Designing a minibinder against proteasome assembly chaperone 3

The target is proteasome assembly chaperone 3 from Candidatus Bathyarchaeota.

Target sequence: MAFPKTTSKFIRENGKTFTVYLVEFENAIFSFFFEGESRKIGTMAVATPRTSTSPSSSSLMLGYKNANITRLLSEYLASKFQKIAVSSVFIYLEDDIHTNQILLKLAKSIEIPLT

Starting binder, the first template: GEREKERALRRGARRVNETFSDPAERENAIAIVMGLIYMFFMVVGPDASDEEVRELKRGLKRIGVKLGRVFFKHSKDSDRALRRLIDLLDELFS

Co-folded model of the target and the binder:
């Protein structure tokens, strides 16, 4: 059986680096968004994918800082991969619109590998 | 480093296969257990103190329980699956 597939991407903007590291399993994905060189776990959410009959849903598992973007990223990735998605976000600023746009750009940049 | 992570991942996968016989529960447990092992090695640095490592392991076990409630929600015997997961997490993150 295939081992987990890993992918990483980064965006450098205004002297800051934002990274996503994603581990894909057969039935789930785990993604880690962090700022700078600090590879840390931040606020976490779990989400289910949107389907033809149900919307995506999410819940926080840890933390409250940047909760809205964390839930959004989890829901986005769950729907993109059609798997349960767990996302962690470690960012210094709280609820910063420009940072959130960078995080979304990171999530969008991840390609789904063909099998 | 990378070799320790790879050993931990292989051990985790083996222990899940030994602990769960149901294929769907096995897939869910693999995702949870290996995801937590990955989190551990993402966070633990070469300079982490013993207390920091203990706190991290404790936190990861708590996260694992919360993930188990989500992933095993539709299992035939979700309480048993969750109990087996908790025991395995206690073993792996002791």
């Amino acid at each position: 059986m295939a081992f987990p597939k890993t992918t990483s991407k980064f965006i450098r903007e205004n002297g800051k680096t934002f990274t996503v590291y994603l581990v894909e399993f057969e039935n789930a994905i785990f993604s880690f968004f962090f700022e700078g060189e600090s590879r840390k776990i931040g606020t976490m959410a779990v989400a289910t994918p949107r389907t033809s009959t149900s919307p995506s849903s999410s819940s926080l598992m840890l933390g409250y800082k940047n909760a809205n973007i964390t839930r959004l990223l989890s829901e986005y990735l769950a729907s993109k991969f059609q798997k349960i998605a767990v996302s962690s976000v470690f960012i210094y600023l709280e609820d910063d619109i420009h940072t959130n746009q960078i995080l979304l750009k990171l999530a969008k940049s991840i390609e789904i590998p063909l099998t | 480093g990378e070799r320790e992570k790879e050993r931990a991942l292989r051990r985790g996968a083996r222990r899940v296969n030994e602990t769960f016989s149901d294929p769907a529960e096995r897939e869910n447990a693999i995702a949870i257990v290996m995801g937590l092992i990955y989190m551990f090695f993402m966070v633990v640095g070469p300079d982490a103190s013993d207390e920091e490592v203990r706190e991290l392991k404790r936190g990861l076990k708590r996260i694992g329980v919360k993930l188990g409630r989500v992933f095993f929600k539709h299992s035939k015997d979700s309480d048993r699956a969750l109990r087996r997961l908790i025991d395995l997490l206690d073993e792996l993150f002791s």

All structures and shifts in binding described here come from computation, not measurement.

1. What is the expected effect of E27S on binding? Prediction: Enhanced binding. In helix 2 of the binder, E27 sits near the target's E26, which is also negative. Serine hydrogen-bonds to that glutamate instead, and relief of the repulsion probably explains the gain. E27S joins the template.

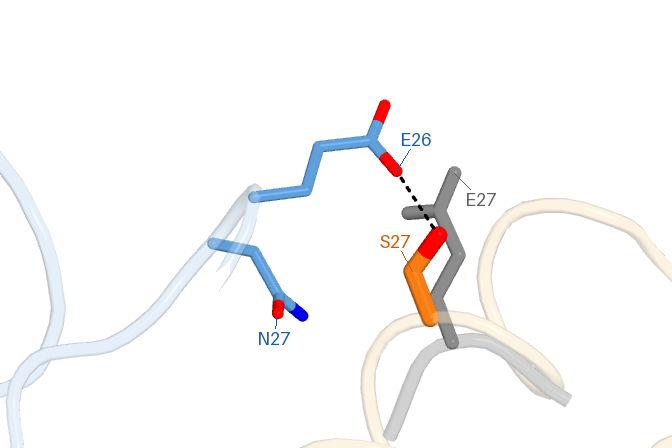
E27S near target E26 and N27, with the old side chain gray, the new one orange and target residues blue. Here and below, any dashes link polar atoms that lie close in one sampled model; some don't hold up in repeat predictions, and the text doesn't count them.

2. Do E6R and F71N strengthen the binder's hold on the target? Prediction: No, binding gets far weaker. In the template, E6 in helix 1 lies against target F3, and F71 in helix 3 against target A28 and I84. The variant cannot be placed reliably, so its contacts are unknown. A small polar amide seems ill suited to the ring's nonpolar site, though either change could be responsible.

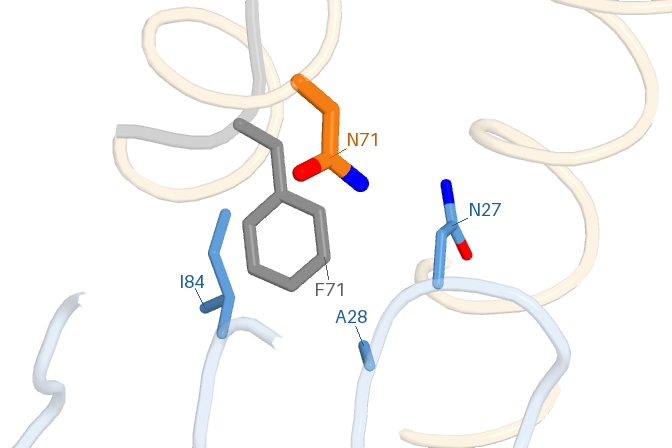
F71N with target N27, A28 and I84.

3. Does the G59L variant bind more poorly or more strongly than the template? Prediction: Far more strongly. G59 in helix 3 has no lasting contact with the target, whereas leucine reaches target L62, plausibly burying more nonpolar surface. Leucine also favors a helix more than glycine does. Elsewhere, binder Y38 gains target F25, binder L9 and R10 leave target F3, and binder M42 leaves target Y21. G59L is carried forward.

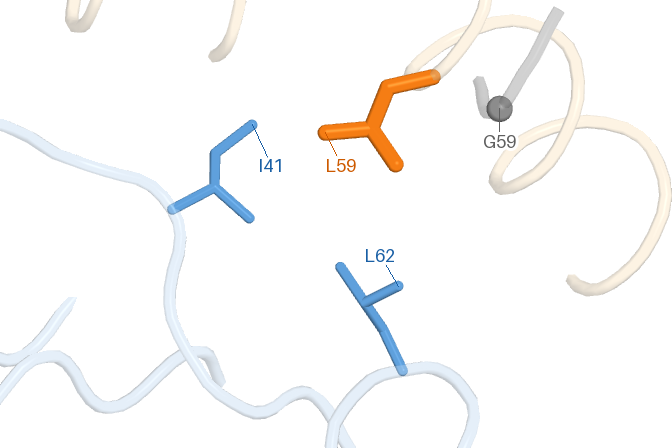
G59L with target I41 and L62.

4. Is S27E expected to enhance or reduce affinity? Prediction: To reduce it greatly. In this template, S27 only grazes target E26 and N27. Restoring glutamate puts like charges together again, which suggests that serine's value lies more in being neutral than in its hydrogen bond. The template keeps S27.

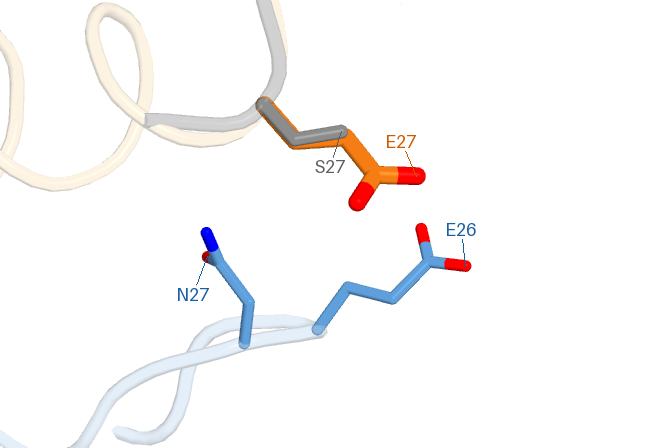
S27E with target E26 and N27.

5. Do S27Q and M34F improve, impair or maintain binding? Prediction: They likely impair it severely. Q27 hydrogen-bonds to target E26, which serine only brushes. Further along helix 2, F34 meets target P4 and F25 as methionine does, but binder Y38 loses its contact with F25. The rigid ring may crowd this patch, although the glutamine's effect cannot be separated out. Neither change is kept.

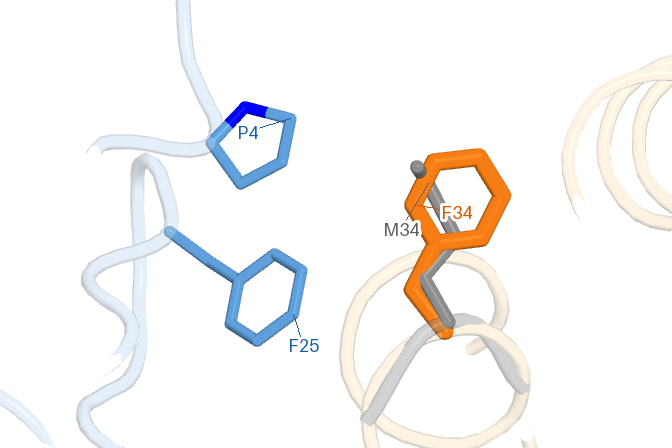
M34F with target P4 and F25.

6. Would passing over M34L with M42L mean missing a better binder? Prediction: Yes, this variant binds better. Both changes lie in helix 2. L34 stays on target F25 while giving up P4, and L42 stays on target F32 while adding R39. Leucine is nonpolar like methionine but less flexible, so it may cost less to fix in place. The credit belongs to the pair, and both enter the template.

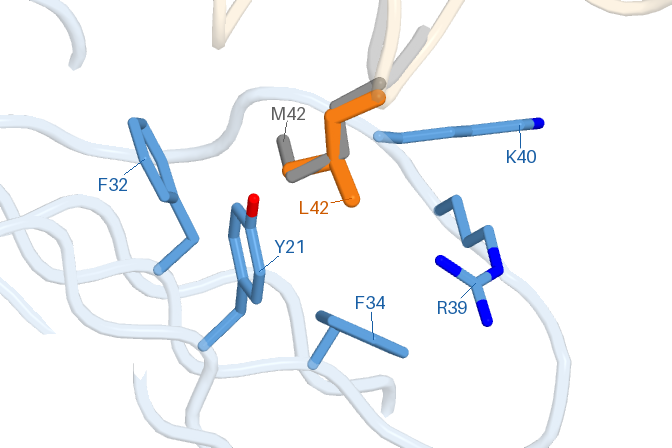
M42L with target Y21, F32, F34, R39 and K40.

7. What effect is S27E expected to have on this updated template? Prediction: Diminished binding. Glutamate rests against target E26 and N27, where serine makes only glancing contact. The added contact apparently fails to pay for bringing an acid to an acidic loop. Serine stays.

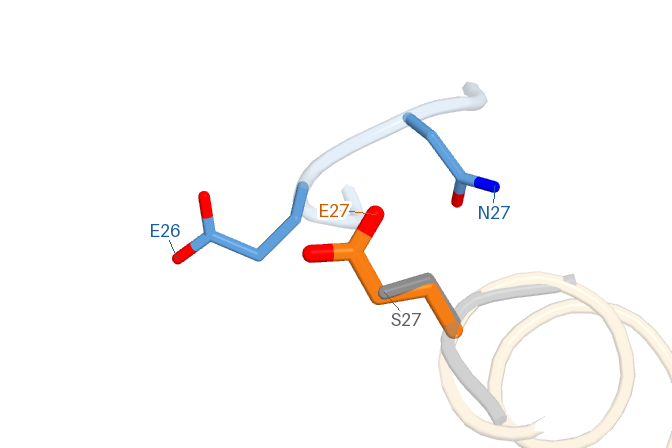
S27E beside target E26 and N27.

8. Do A13E and S27E together tighten the binder's grip? Prediction: No, binding stays roughly where it was. Position 13 in helix 1 makes no consistent target contact with either side chain. E27 lies more fully against target E26 and N27 than serine does, with its charge close to that of E26. The contacts do not explain why the pair escapes the penalty of S27E alone. The template is unchanged.

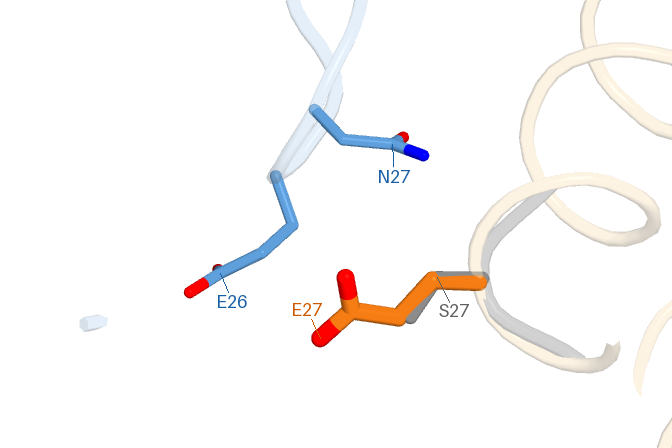
S27E and the target's E26 and N27.

9. Does the variant with K5L and F71V bind more poorly or more strongly than the template? Prediction: Far more poorly. K5 in helix 1 skims target Y21, and leucine finds no regular partner. Binder F71 nestles against target A28, I84 and V86, whereas valine hardly reaches I84. Binder I63 gains target M61, but the vacated nonpolar site probably matters more, with a cost from K5L also possible. Both changes are discarded.

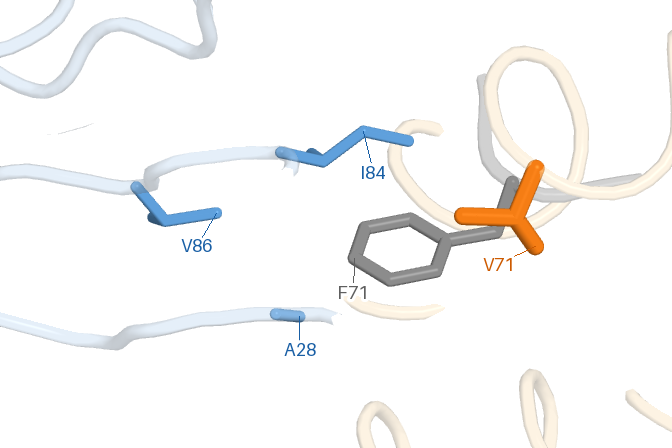
F71V with target A28, I84 and V86.

10. Are A31I and V43K expected to raise or lower affinity? Prediction: To lower it sharply. In helix 2 of the template, A31 touches target F25, and V43 touches target K40 and I41. No dependable model of the variant's complex emerges. Isoleucine might crowd F25, and lysine might be repelled by target R39 and K40, but both ideas are conjecture. The template stands.

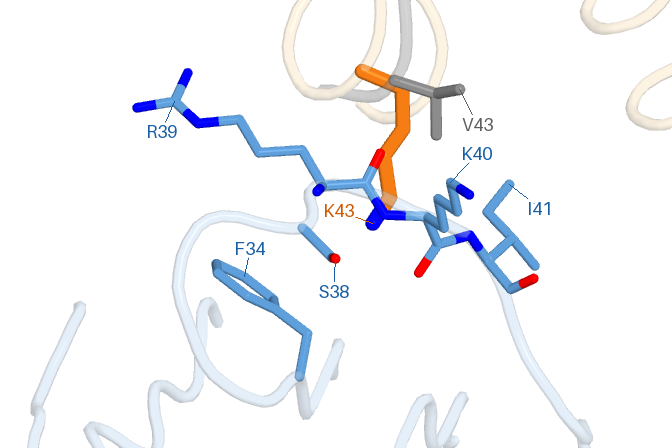
V43K with target F34, S38, R39, K40 and I41.

11. Would N28V with V43N improve, impair or maintain binding? Prediction: It likely impairs binding greatly. In helix 2, N28 hydrogen-bonds to target N27, a bond that valine's side chain cannot make. N43 retains the contacts of V43 with target K40 and I41 and adds hydrogen bonds to their backbone. These may not repay the lost bond or the cost of stripping water from an amide. Neither change is adopted.

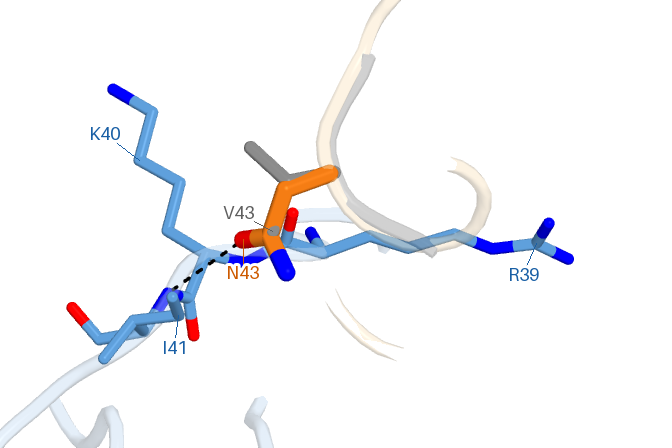
V43N with target R39, K40 and I41.

12. Would passing over A31R with F71Y mean missing a better binder? Prediction: No, binding declines steeply. The template sets A31 against target F25, and F71 against target A28, I84 and V86. The variant's placement is too uncertain to assign contacts. Arginine may be too bulky, or tyrosine's hydroxyl may be buried without a partner. The template remains as it is.

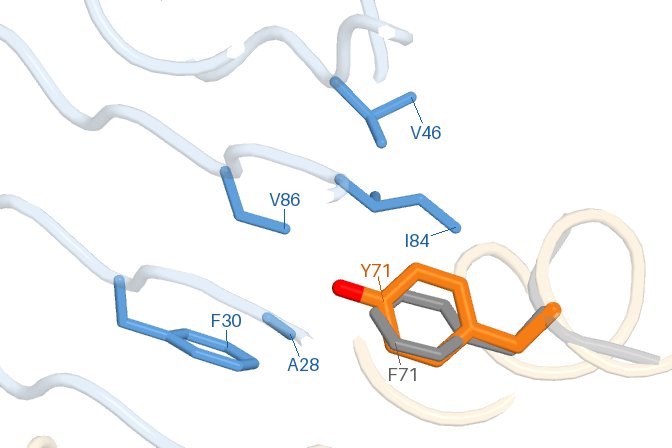
F71Y, with the variant overlaid on the template's pose, beside target A28, F30, V46, I84 and V86.

13. What is the expected effect of A31E with L42F? Prediction: Essentially none. E31 keeps alanine's contact with target F25, adds N27, and hydrogen-bonds to the backbone of target E26, N27 and A28. F42 keeps leucine's partners, target F32 and R39, adds target Y21, F34 and K40, and forms a backbone hydrogen bond to R39. Binder I63 gains target M61, while binder N28 loses its bond to N27. That loss and the cost of burying a charge may cancel the gains. The pair is not kept.

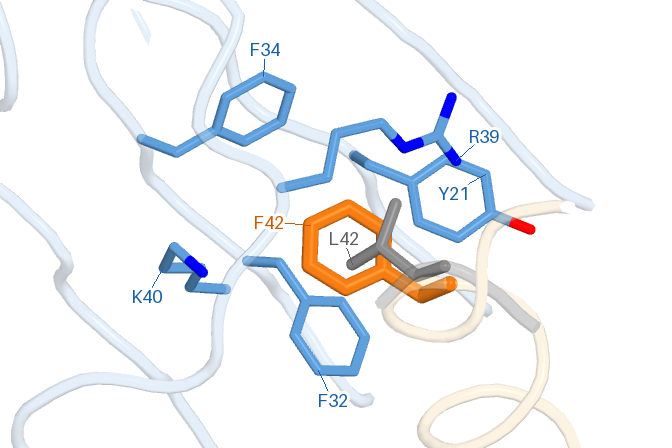
L42F with target Y21, F32, F34, R39 and K40.

14. Do A31M and L34I strengthen the binder's hold? Prediction: No, it becomes much weaker. M31 extends beyond alanine's partner, target F25, to A28 and F30, while I34 touches F25 as leucine does. In helix 3, L59 gains target I41 and I63 gains target L62, but V70 loses target V46. The longer methionine may shift how the helices sit, or the beta-branched isoleucine may suit helix 2 less well. Both are left out.

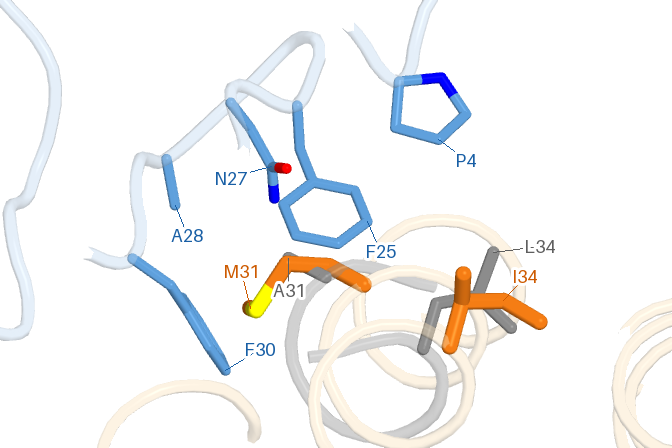
A31M and L34I with target P4, F25, N27, A28 and F30.

15. Does the variant with S27E and L42P bind more poorly or more strongly than the template? Prediction: Much more poorly. Here E27, like serine, only brushes target E26 and N27. P42 loses leucine's contact with target F32 and scarcely reaches R39. Binder V43 also loses target K40, though binder L67 gains target V46. Proline probably distorts helix 2, and S27E is already unfavorable alone. Neither is retained.

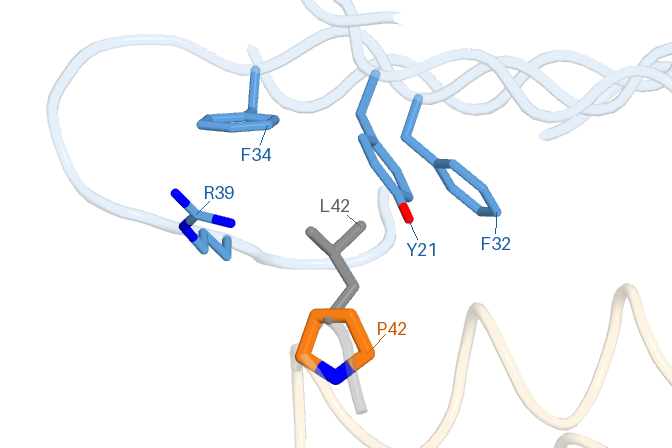
L42P with target Y21, F32, F34 and R39.

16. Is F71I expected to enhance or reduce affinity? Prediction: To reduce it greatly. Phenylalanine spans target A28, I84 and V86, while isoleucine only grazes I84. Because this change comes alone, it suggests that nonpolar character is not enough and that the site needs the ring's reach and shape. F71 stays.

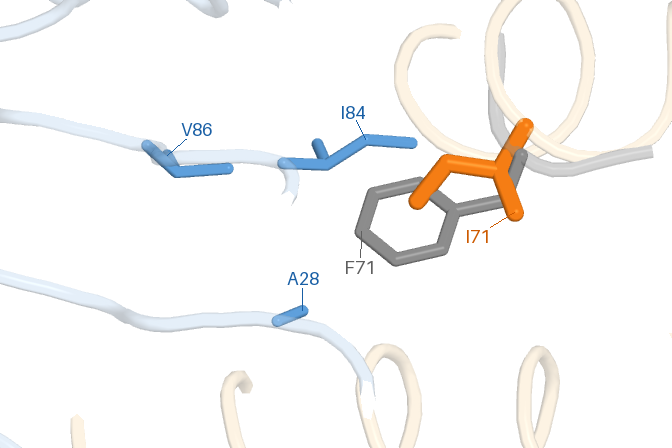
F71I with target A28, I84 and V86.

The best design overall is variant 6, which carries E27S, M34L, M42L and G59L. It is predicted to bind far better than the starting binder, and its interface is modelled with confidence.

Final sequence: GEREKERALRRGARRVNETFSDPAERSNAIAIVLGLIYMFFLVVGPDASDEEVRELKRLLKRIGVKLGRVFFKHSKDSDRALRRLIDLLDELFS

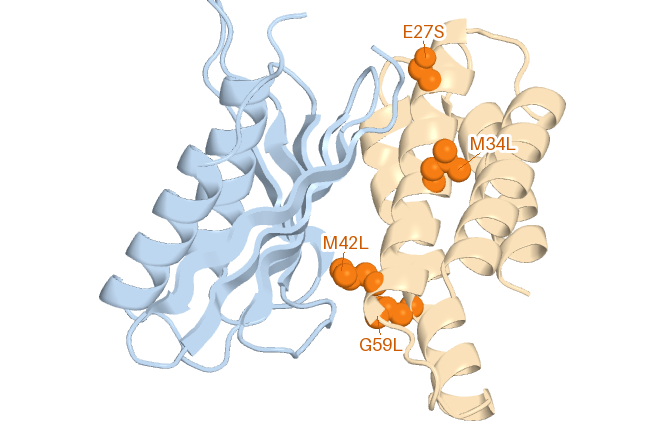
The final complex, with the target pale blue, the binder pale orange and side chains that differ from the start as orange spheres.

The predictions favor a largely nonpolar binder face built from helices 2 and 3. On helix 2, I30, A31, L34 and Y38 gather around target F25, and M39 covers target F30, F32, I41 and M44. Binder L42 meets target F32 and R39, and V43 meets target K40 and I41. On helix 3, I63, K66, L67 and V70 extend the face across target M44, V46 and M61. The clearest preferences on this helix, each supported by a single change, are leucine at 59, reaching target L62, and phenylalanine at 71, against target A28, I84 and V86.

At the polar edge, the predictions favor a neutral serine at binder position 27 beside target E26, and probably an asparagine at 28 to bond with target N27. They generally disfavor glutamate at 27, and every variant that replaces F71 fares far worse. Paired changes, which are weaker evidence, also argue against isoleucine, methionine or arginine at 31, phenylalanine or isoleucine at 34, proline at 42, and lysine or asparagine at 43. Overall, predicted binding seems to benefit more from well-fitted nonpolar side chains and less charge repulsion than from simply adding contacts or hydrogen bonds.